# Fitting a minibinder to CdiI

A tryptophan stood out on the surface of our target, CdiI, offering its broad ring among charged neighbours. Facing it was a helical minibinder of 84 residues. Every verdict on binding here came from a prediction, as did every structure; nothing was measured.

The target: MADFEYYIKVGMALRCNSEGLWYLSMGDQVFFLQEEESFWRVLVLLEKPYEEVREKLEGGFCYLNVVLAGLDSESDYWIGLALSWIEQGGVEVSDVLLARLEGVVEGRSASQKNRHKAFSVLRKTGG

The starting binder: MKERVKESLRIIIDAQEELGYEDNFYYNLIVRNANRFERFVDEGDDSEEKLKEIERKLKKFYRMVRVLMPGSPEVMRLVDALEQ

Predicted complex (target, then binder):
């Protein structure tokens, strides 16, 4: 079974081993993407359209954790990009996602535009 | 408290050149986030709710710096000093 490999940029490769474990390779360093917080290292994936990333990484990658990292970033820029992935159908609605979206609506990190988008997702799912 | 938060963010931003991280991908991301956070601190009122939100964001910001720059003792020492 061949390892999967996706270059985010020169010197930064996202890989999946034969056991299905995803990790980021940066020079001689390896960072496994096991915890939600570890996905902050791959926030830049949000700067690409979801379909582009989905085509490269396929179905085994935890796109939800990228979205959650973006929503938890306390940055309107990343929050907006995470919401865009949700709008593109990038993640299934879950209790964790709904709770994180509630935090966006109630917090002061996001612009009015992005709080409205988060609220729209919450209203649509009924929570 | 707002002034201390902005001072801490500026220290991290200004340290980029001093520490030689002008071309470091993750430090550039940290600086982008710090600049946005600084603007957030300047916005709105000085309500207790806003100040608590700023404090929560600052703790998360420091955590993000540690996650993004784990191989830099200089950055770790800087964040340790600022968190005190």
């Amino acid at each position: 079974m061949a390892d999967f490999e996706y270059y985010i940029k020169v010197g930064m490769a996202l890989r999946c081993n034969s056991e299905g474990l995803w990790y980021l390779s940066m020079g001689d360093q390896v960072f496994f993407l096991q915890e939600e917080e570890s996905f902050w290292r791959v926030l830049v994936l949000l700067e690409k359209p979801y379909e582009e990333v989905r085509e490269k990484l396929e179905g085994g990658f935890c796109y939800l954790n990228v979205v959650l990292a973006g929503l938890d970033s306390e940055s309107d820029y990343w929050i907006g990009l995470a919401l865009s992935w949700i709008e593109q159908g990038g993640v299934e609605v879950s209790d964790v996602l709904l709770a994180r979206l509630e935090g966006v609506v109630e917090g002061r990190s996001a612009s009015q535009k992005n709080r409205h988008k988060a609220f729209s997702v919450l209203r649509k799912t009924g929570g | 408290m707002k002034e201390r938060v902005k001072e801490s963010l500026r220290i991290i931003i200004d340290a980029q050149e001093e520490l030689g991280y002008e071309d470091n991908f993750y430090y550039n991301l940290i600086v982008r986030n710090a600049n946005r956070f600084e603007r957030f601190v300047d916005e709105g009122d000085d309500s207790e709710e806003k100040l608590k939100e700023i404090e929560r964001k600052l703790k998360k910001f420091y955590r993000m710096v540690r996650v993004l720059m784990p191989g830099s003792p200089e950055v770790m020492r800087l964040v340790d000093a600022l968190e005190q």

The binder's third helix crossed that tryptophan, Trp40, and the target's acidic Glu37, Asp72 and Glu74. Its second helix ran from target Met12 and Met26 to Tyr77 and Trp78.

## Along the two contact helices

We began on the second helix, with isoleucine in place of Arg32, and predicted affinity was preserved. The arginine had formed a salt bridge with target Glu47 and a hydrogen bond with Tyr77. Isoleucine found no lasting partner, so those links seemed dispensable. The start remained the best design so far.

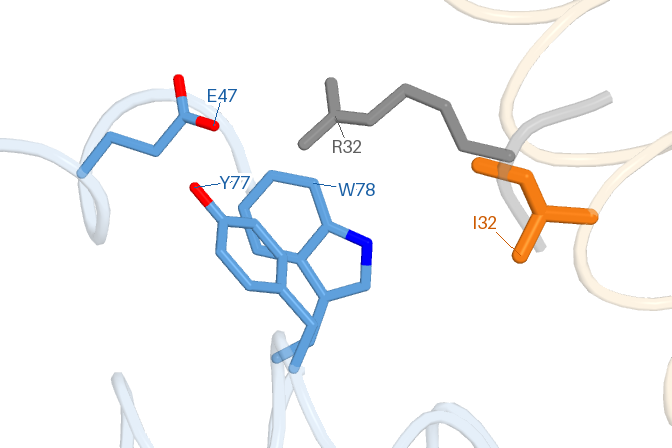
Isoleucine (orange) in place of Arg32 (gray), with target Glu47, Tyr77 and Trp78 (blue). Dashes in these pictures mark polar contacts in a single prediction; the text goes by what most predictions agree on, which may be fewer bonds.

Aspartate in place of Phe25, tryptophan in place of Glu53 and arginine in place of Lys60 appeared, in the model, to leave binding far worse. Phe25 had rested against target Lys9, Met12 and Val44, Glu53 against Arg108, and Lys60 against Trp40. Charge on a greasy patch was one plausible cost, but the mutant could not be placed reliably.

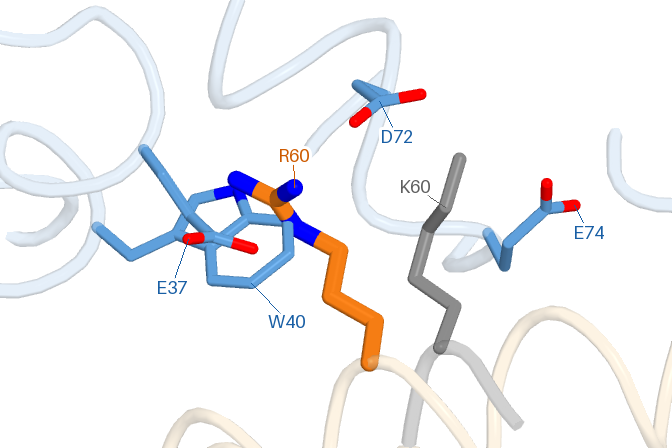
Arginine in place of Lys60, overlaid on the earlier pose, with target Trp40 and Asp72.

With methionine in place of Phe40 and lysine in place of Glu49, predicted binding deteriorated sharply. Binder Phe40 had only grazed target Arg108, while Glu49 had paired with its charge. Lysine might have repelled that arginine, though no dependable structure showed it.

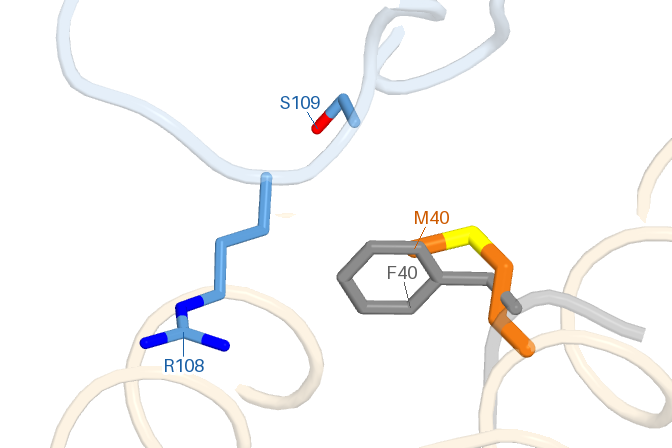
Methionine in place of Phe40, overlaid on the earlier pose, with target Arg108.

After histidine in place of Glu53, asparagine in place of Lys57 and tyrosine in place of Lys60, computed binding was far below that of the best design so far. Lys57 had hydrogen-bonded to target Ser109, and Lys60 had bridged to Asp72. The new arrangement was uncertain, but removing positive charges beside an acidic patch probably hurt.

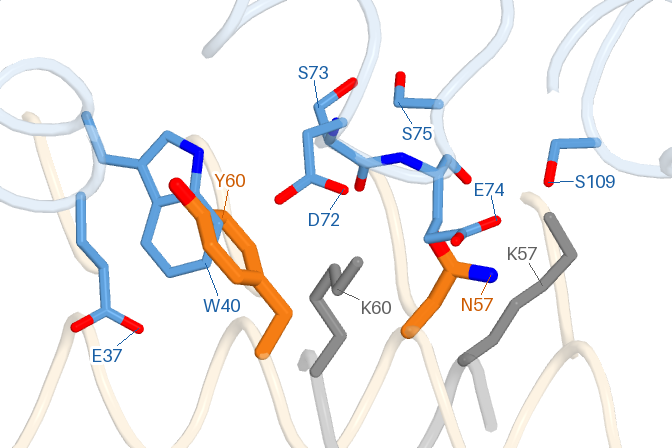
Tyrosine and asparagine in place of Lys60 and Lys57, overlaid on the earlier pose, with target Asp72 and Glu74.

Tyrosine in place of Lys50, asparagine in place of Glu53 and tyrosine in place of Lys57 made a much poorer predicted binder. Lys50 had been free of the target, whereas the other two had lain along its Arg108 and Ser109 loop. With no trustworthy complex, I could only suspect those lost contacts.

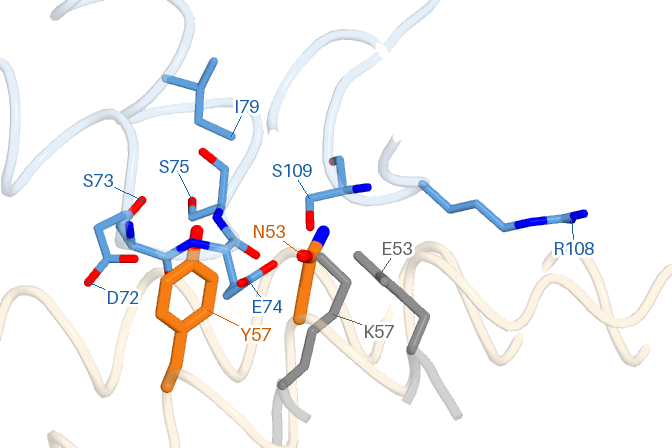
Asparagine and tyrosine in place of Glu53 and Lys57, overlaid on the earlier pose, with target Arg108 and Ser109.

With only leucine in place of Phe40, expected affinity decreased steeply, and the binder's position became unclear. The ring's faint touch on target Arg108 did not explain this. Perhaps it supported the binder's own fold.

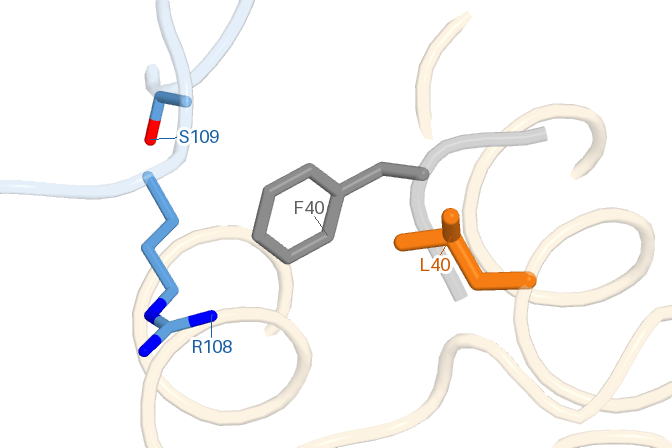
Leucine in place of Phe40, overlaid on the earlier pose, with target Arg108.

## Around target Trp40 and Arg41

Where tryptophan stood in place of Tyr26 and tyrosine in place of Arg63, modelled affinity plunged. Tyr26 had nestled against target Met12 and Met26 and hydrogen-bonded to the Arg41 backbone; Arg63 had paired with Glu37. Crowding or the lost charge could have mattered, but no clear pose emerged.

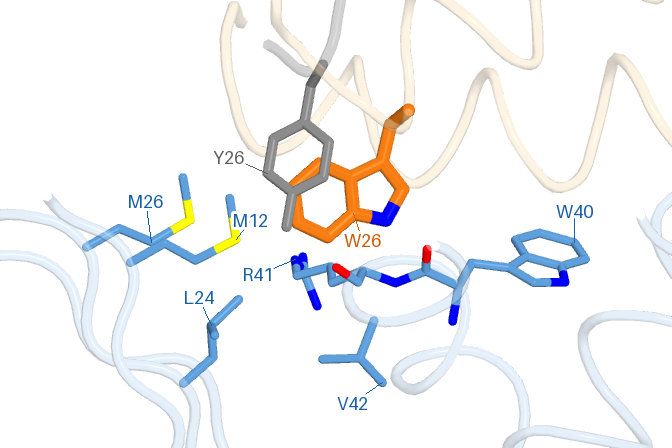
Tryptophan in place of Tyr26, overlaid on the earlier pose, with target Met12, Met26 and Arg41.

Tryptophan in place of Tyr26, now with arginine in place of Glu53 and glutamate in place of Val67, left the binder far worse in the model. Val67 had leaned on target Glu37 and Trp40. The geometry was unresolved, but both new charges risked repulsion, from target Arg108 and Glu37 respectively.

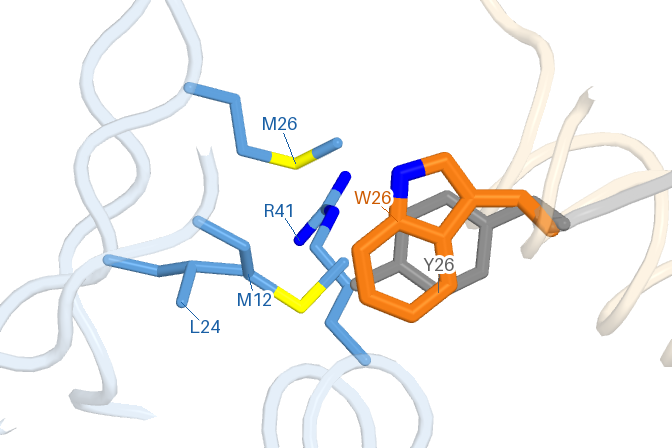
Tryptophan in place of Tyr26, overlaid on the earlier pose, with target Leu24 and Met26.

For alanine in place of Ser47, leucine in place of Lys60 and glutamate in place of Val67, predicted binding deteriorated badly, with no reliable placement. Ser47, in a loop, had lacked any steady partner. The likelier costs were losing the bridge to target Asp72 and bringing an acid toward Glu37.

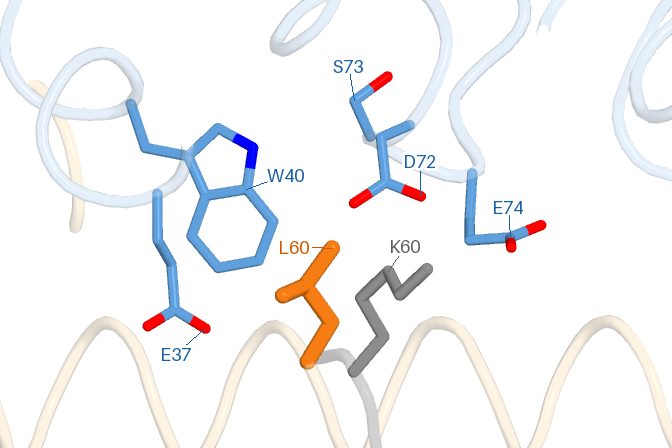
Leucine in place of Lys60, overlaid on the earlier pose, with target Trp40 and Asp72.

## The target's Asp72 to Tyr77 stretch

After glutamate in place of Arg36, computed binding was far better than that of the best design so far. Arginine had rested on target Tyr77. Glutamate settled against Ser75, hydrogen-bonding to it and to the Asp76 backbone. Exposed backbone amides at the start of a helix welcome a carboxylate, which may explain an acid suiting this acidic neighbourhood. This edit was carried forward.

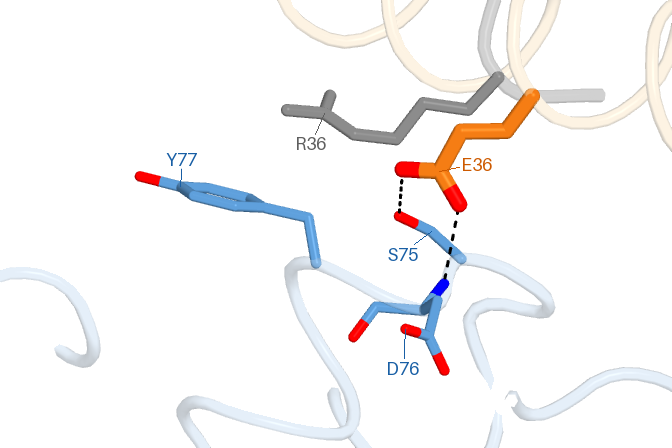
Glutamate in place of Arg36, with target Ser75, Asp76 and Tyr77.

Serine in place of Phe40, asparagine in place of Arg56 and histidine in place of Lys60 made that design a much poorer predicted binder, of uncertain orientation. Phe40 had now been packing against target Arg108, Arg56 bridging to Glu74, and Lys60 to both Asp72 and Glu74. The replacements seemed ill equipped for those roles.

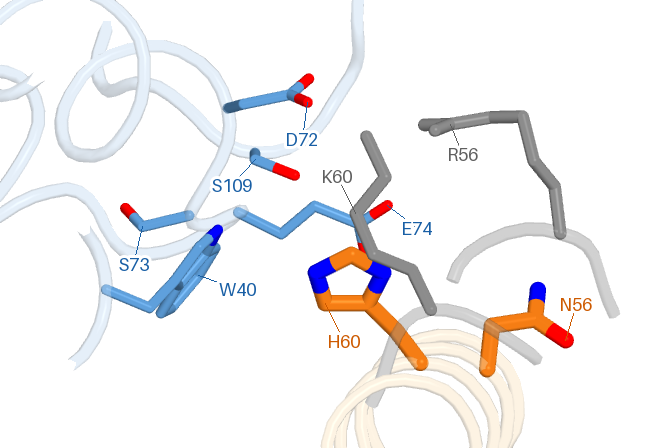
Histidine and asparagine in place of Lys60 and Arg56, with target Asp72 and Glu74.

## The methionine patch and neighbouring aromatics

With tryptophan in place of Tyr26 and lysine in place of Arg56, expected affinity decreased. The larger ring reached target Leu24 but gave up the hydrogen bond to Arg41. Lys56 let go of target Glu74, and binder Lys60 lost its bond to the Asp72 backbone. Extra packing apparently did not repay those losses.

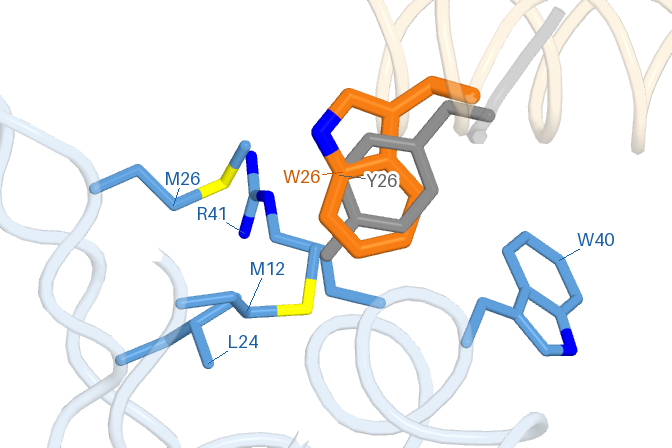
Tryptophan in place of Tyr26, with target Met12, Leu24, Met26 and Arg41.

Where the binder had leucine in place of Tyr26, isoleucine in place of Leu29 and serine in place of Glu38, modelled affinity climbed greatly. Leu26 kept target Met26 and Arg41 as neighbours, losing Met12 and the hydrogen bond. Ile29 held target Trp78 and added Leu43, while position 38 stayed off the interface. Binder Arg32 also gained contact with Trp78, and Val67 with Glu37. The helices may have seated better, though no single edit could claim the credit. All three were kept.

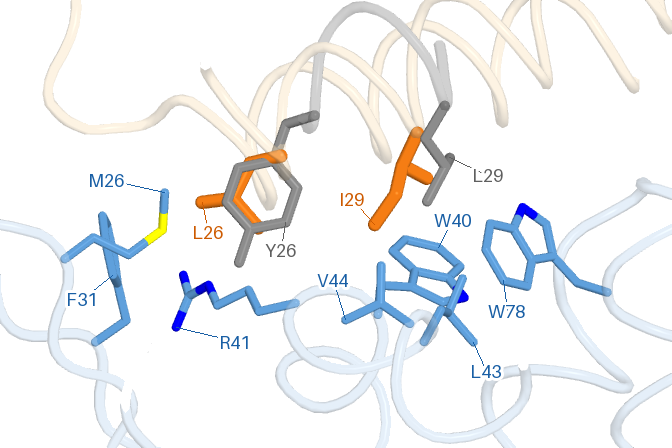
Leucine and isoleucine in place of Tyr26 and Leu29, with target Met26, Leu43 and Trp78.

In the model, proline in place of Phe25 and asparagine in place of Lys50 appeared to improve binding further. Proline, often tolerated near a helix's beginning, retained target Lys9 and Met12 and added Met26. Asn50 made a new hydrogen bond to target Arg108, and the backbone of binder Gly71 made one to Gln29. Either edit could have helped, and both went forward.

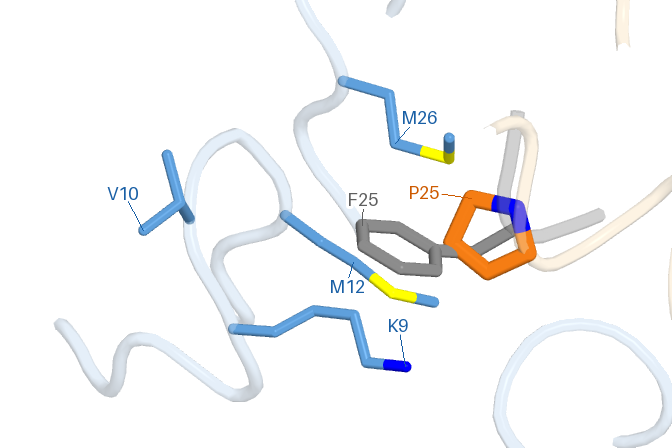
Proline in place of Phe25, with target Lys9, Met12 and Met26.

For proline in place of Arg32 and tyrosine in place of Arg56, predicted binding deteriorated severely. Position 32 still touched target Tyr77 and Trp78, Tyr56 traded the Glu74 salt bridge for a hydrogen bond and packing, and binder Ile29 even gained neighbours. The contacts explained little; I suspected strain from a proline in mid-helix.

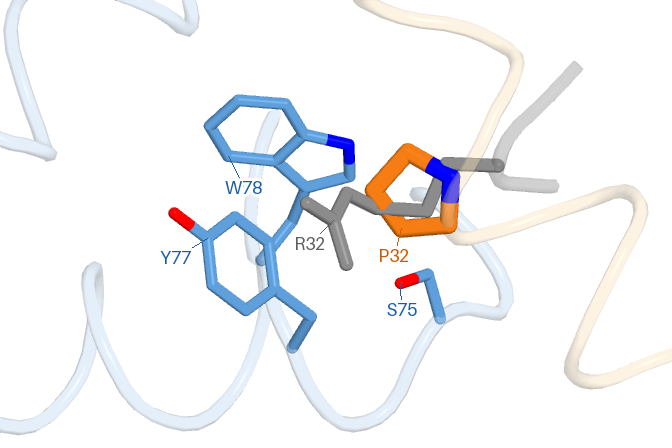
Proline in place of Arg32, with target Tyr77 and Trp78.

After tyrosine in place of Leu26, phenylalanine in place of Asn33 and arginine in place of Ala81, computed binding was worse than that of the best design so far. Tyrosine kept leucine's partners, and Arg81, on the fourth helix, had none. Phe33 lay against target Glu74 but surrendered a hydrogen bond to the Ser73 backbone. That loss, with the vanished link to target Gln29, may have been the cost.

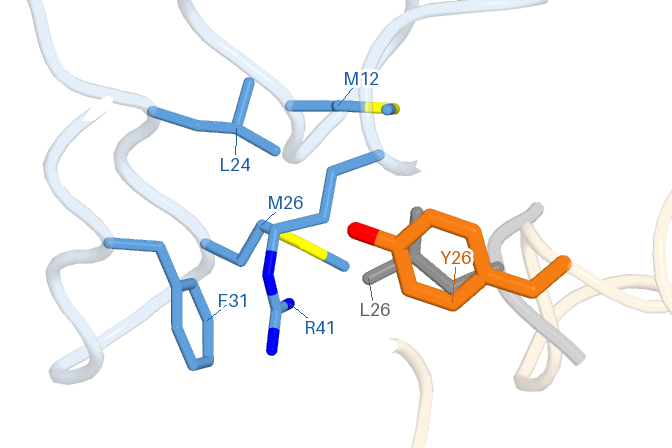
Tyrosine in place of Leu26, with target Met26 and Arg41.

Phenylalanine in place of Leu26 and serine in place of Asn50 made a roughly equivalent predicted binder. The ring added target Leu24 and Phe31, and serine kept the hydrogen bond to Arg108, but the Gln29 link went. Wider contact brought no evident benefit, and neither edit was kept.

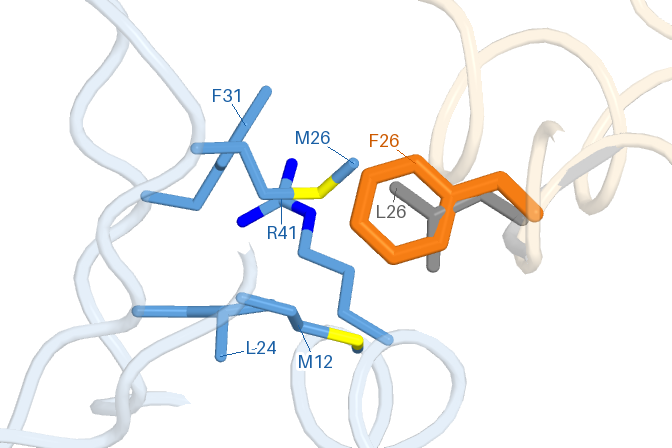
Phenylalanine in place of Leu26, with target Leu24, Met26 and Phe31.

## Beside target Glu74 and Arg108

With valine in place of Arg56, expected affinity was maintained. The salt bridge to target Glu74 disappeared, while binder Glu53 left that like charge and paired with Arg108, possibly compensating. The best design so far stayed unchanged.

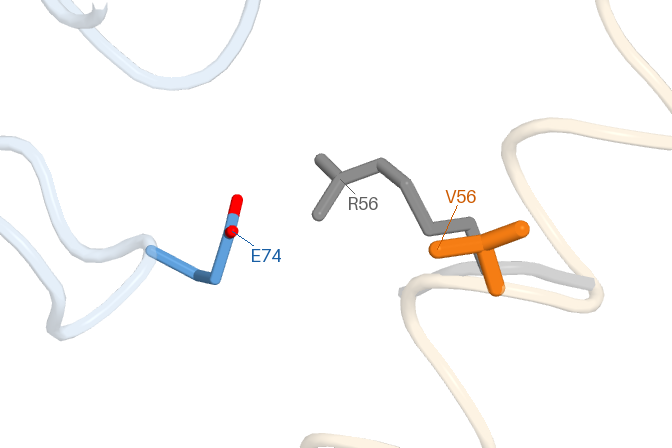
Valine in place of Arg56, with target Glu74.

Where serine alone stood in place of Asn50, modelled affinity was preserved. The hydrogen bond to target Arg108 faded to a glancing touch, suggesting that it had contributed little. Asparagine stayed.

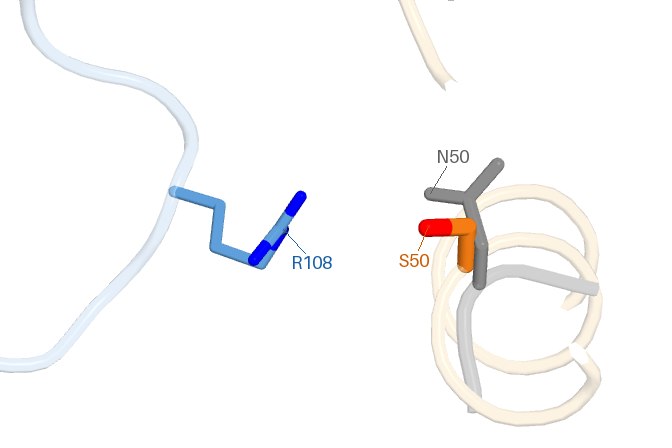
Serine in place of Asn50, with target Arg108.

## The whole interface

The best design overall was the mutant carrying Pro25, Leu26, Ile29, Glu36, Ser38 and Asn50. Its interface was modelled with confidence, and its predicted binding far surpassed the start's.

Its sequence: MKERVKESLRIIIDAQEELGYEDNPLYNIIVRNANEFSRFVDEGDDSEENLKEIERKLKKFYRMVRVLMPGSPEVMRLVDALEQ

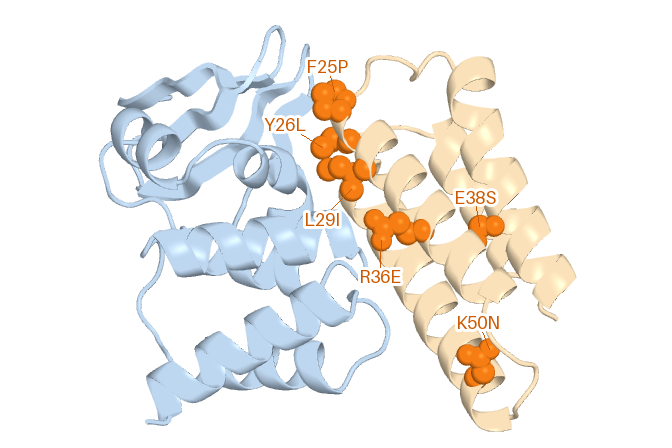
The final complex, with the target pale blue, the binder pale orange and side chains that differ from the start as orange spheres.

So what did this target want? On the binder's second helix, the predictions most clearly favored glutamate at 36, bonding to target Ser75 and the Asp76 backbone. They also favored compact nonpolar residues at 25, 26 and 29, against the target's methionines, Leu43 and Trp78, although these arrived in combinations and phenylalanine was tolerated at 26.

On the third helix, the favored designs kept Lys57, Lys60 and Arg63 facing the target's acids, with nonpolar Met64, Val67 and Leu68 covering Trp40, though none of these was edited alone. Binder positions 50 and 56 were more forgiving.

The predictions argued against replacing binder Phe40 and, less certainly because other edits came along, against replacing Lys60, putting acids at 25 or 67, tryptophan at 26, or proline in mid-helix at 32.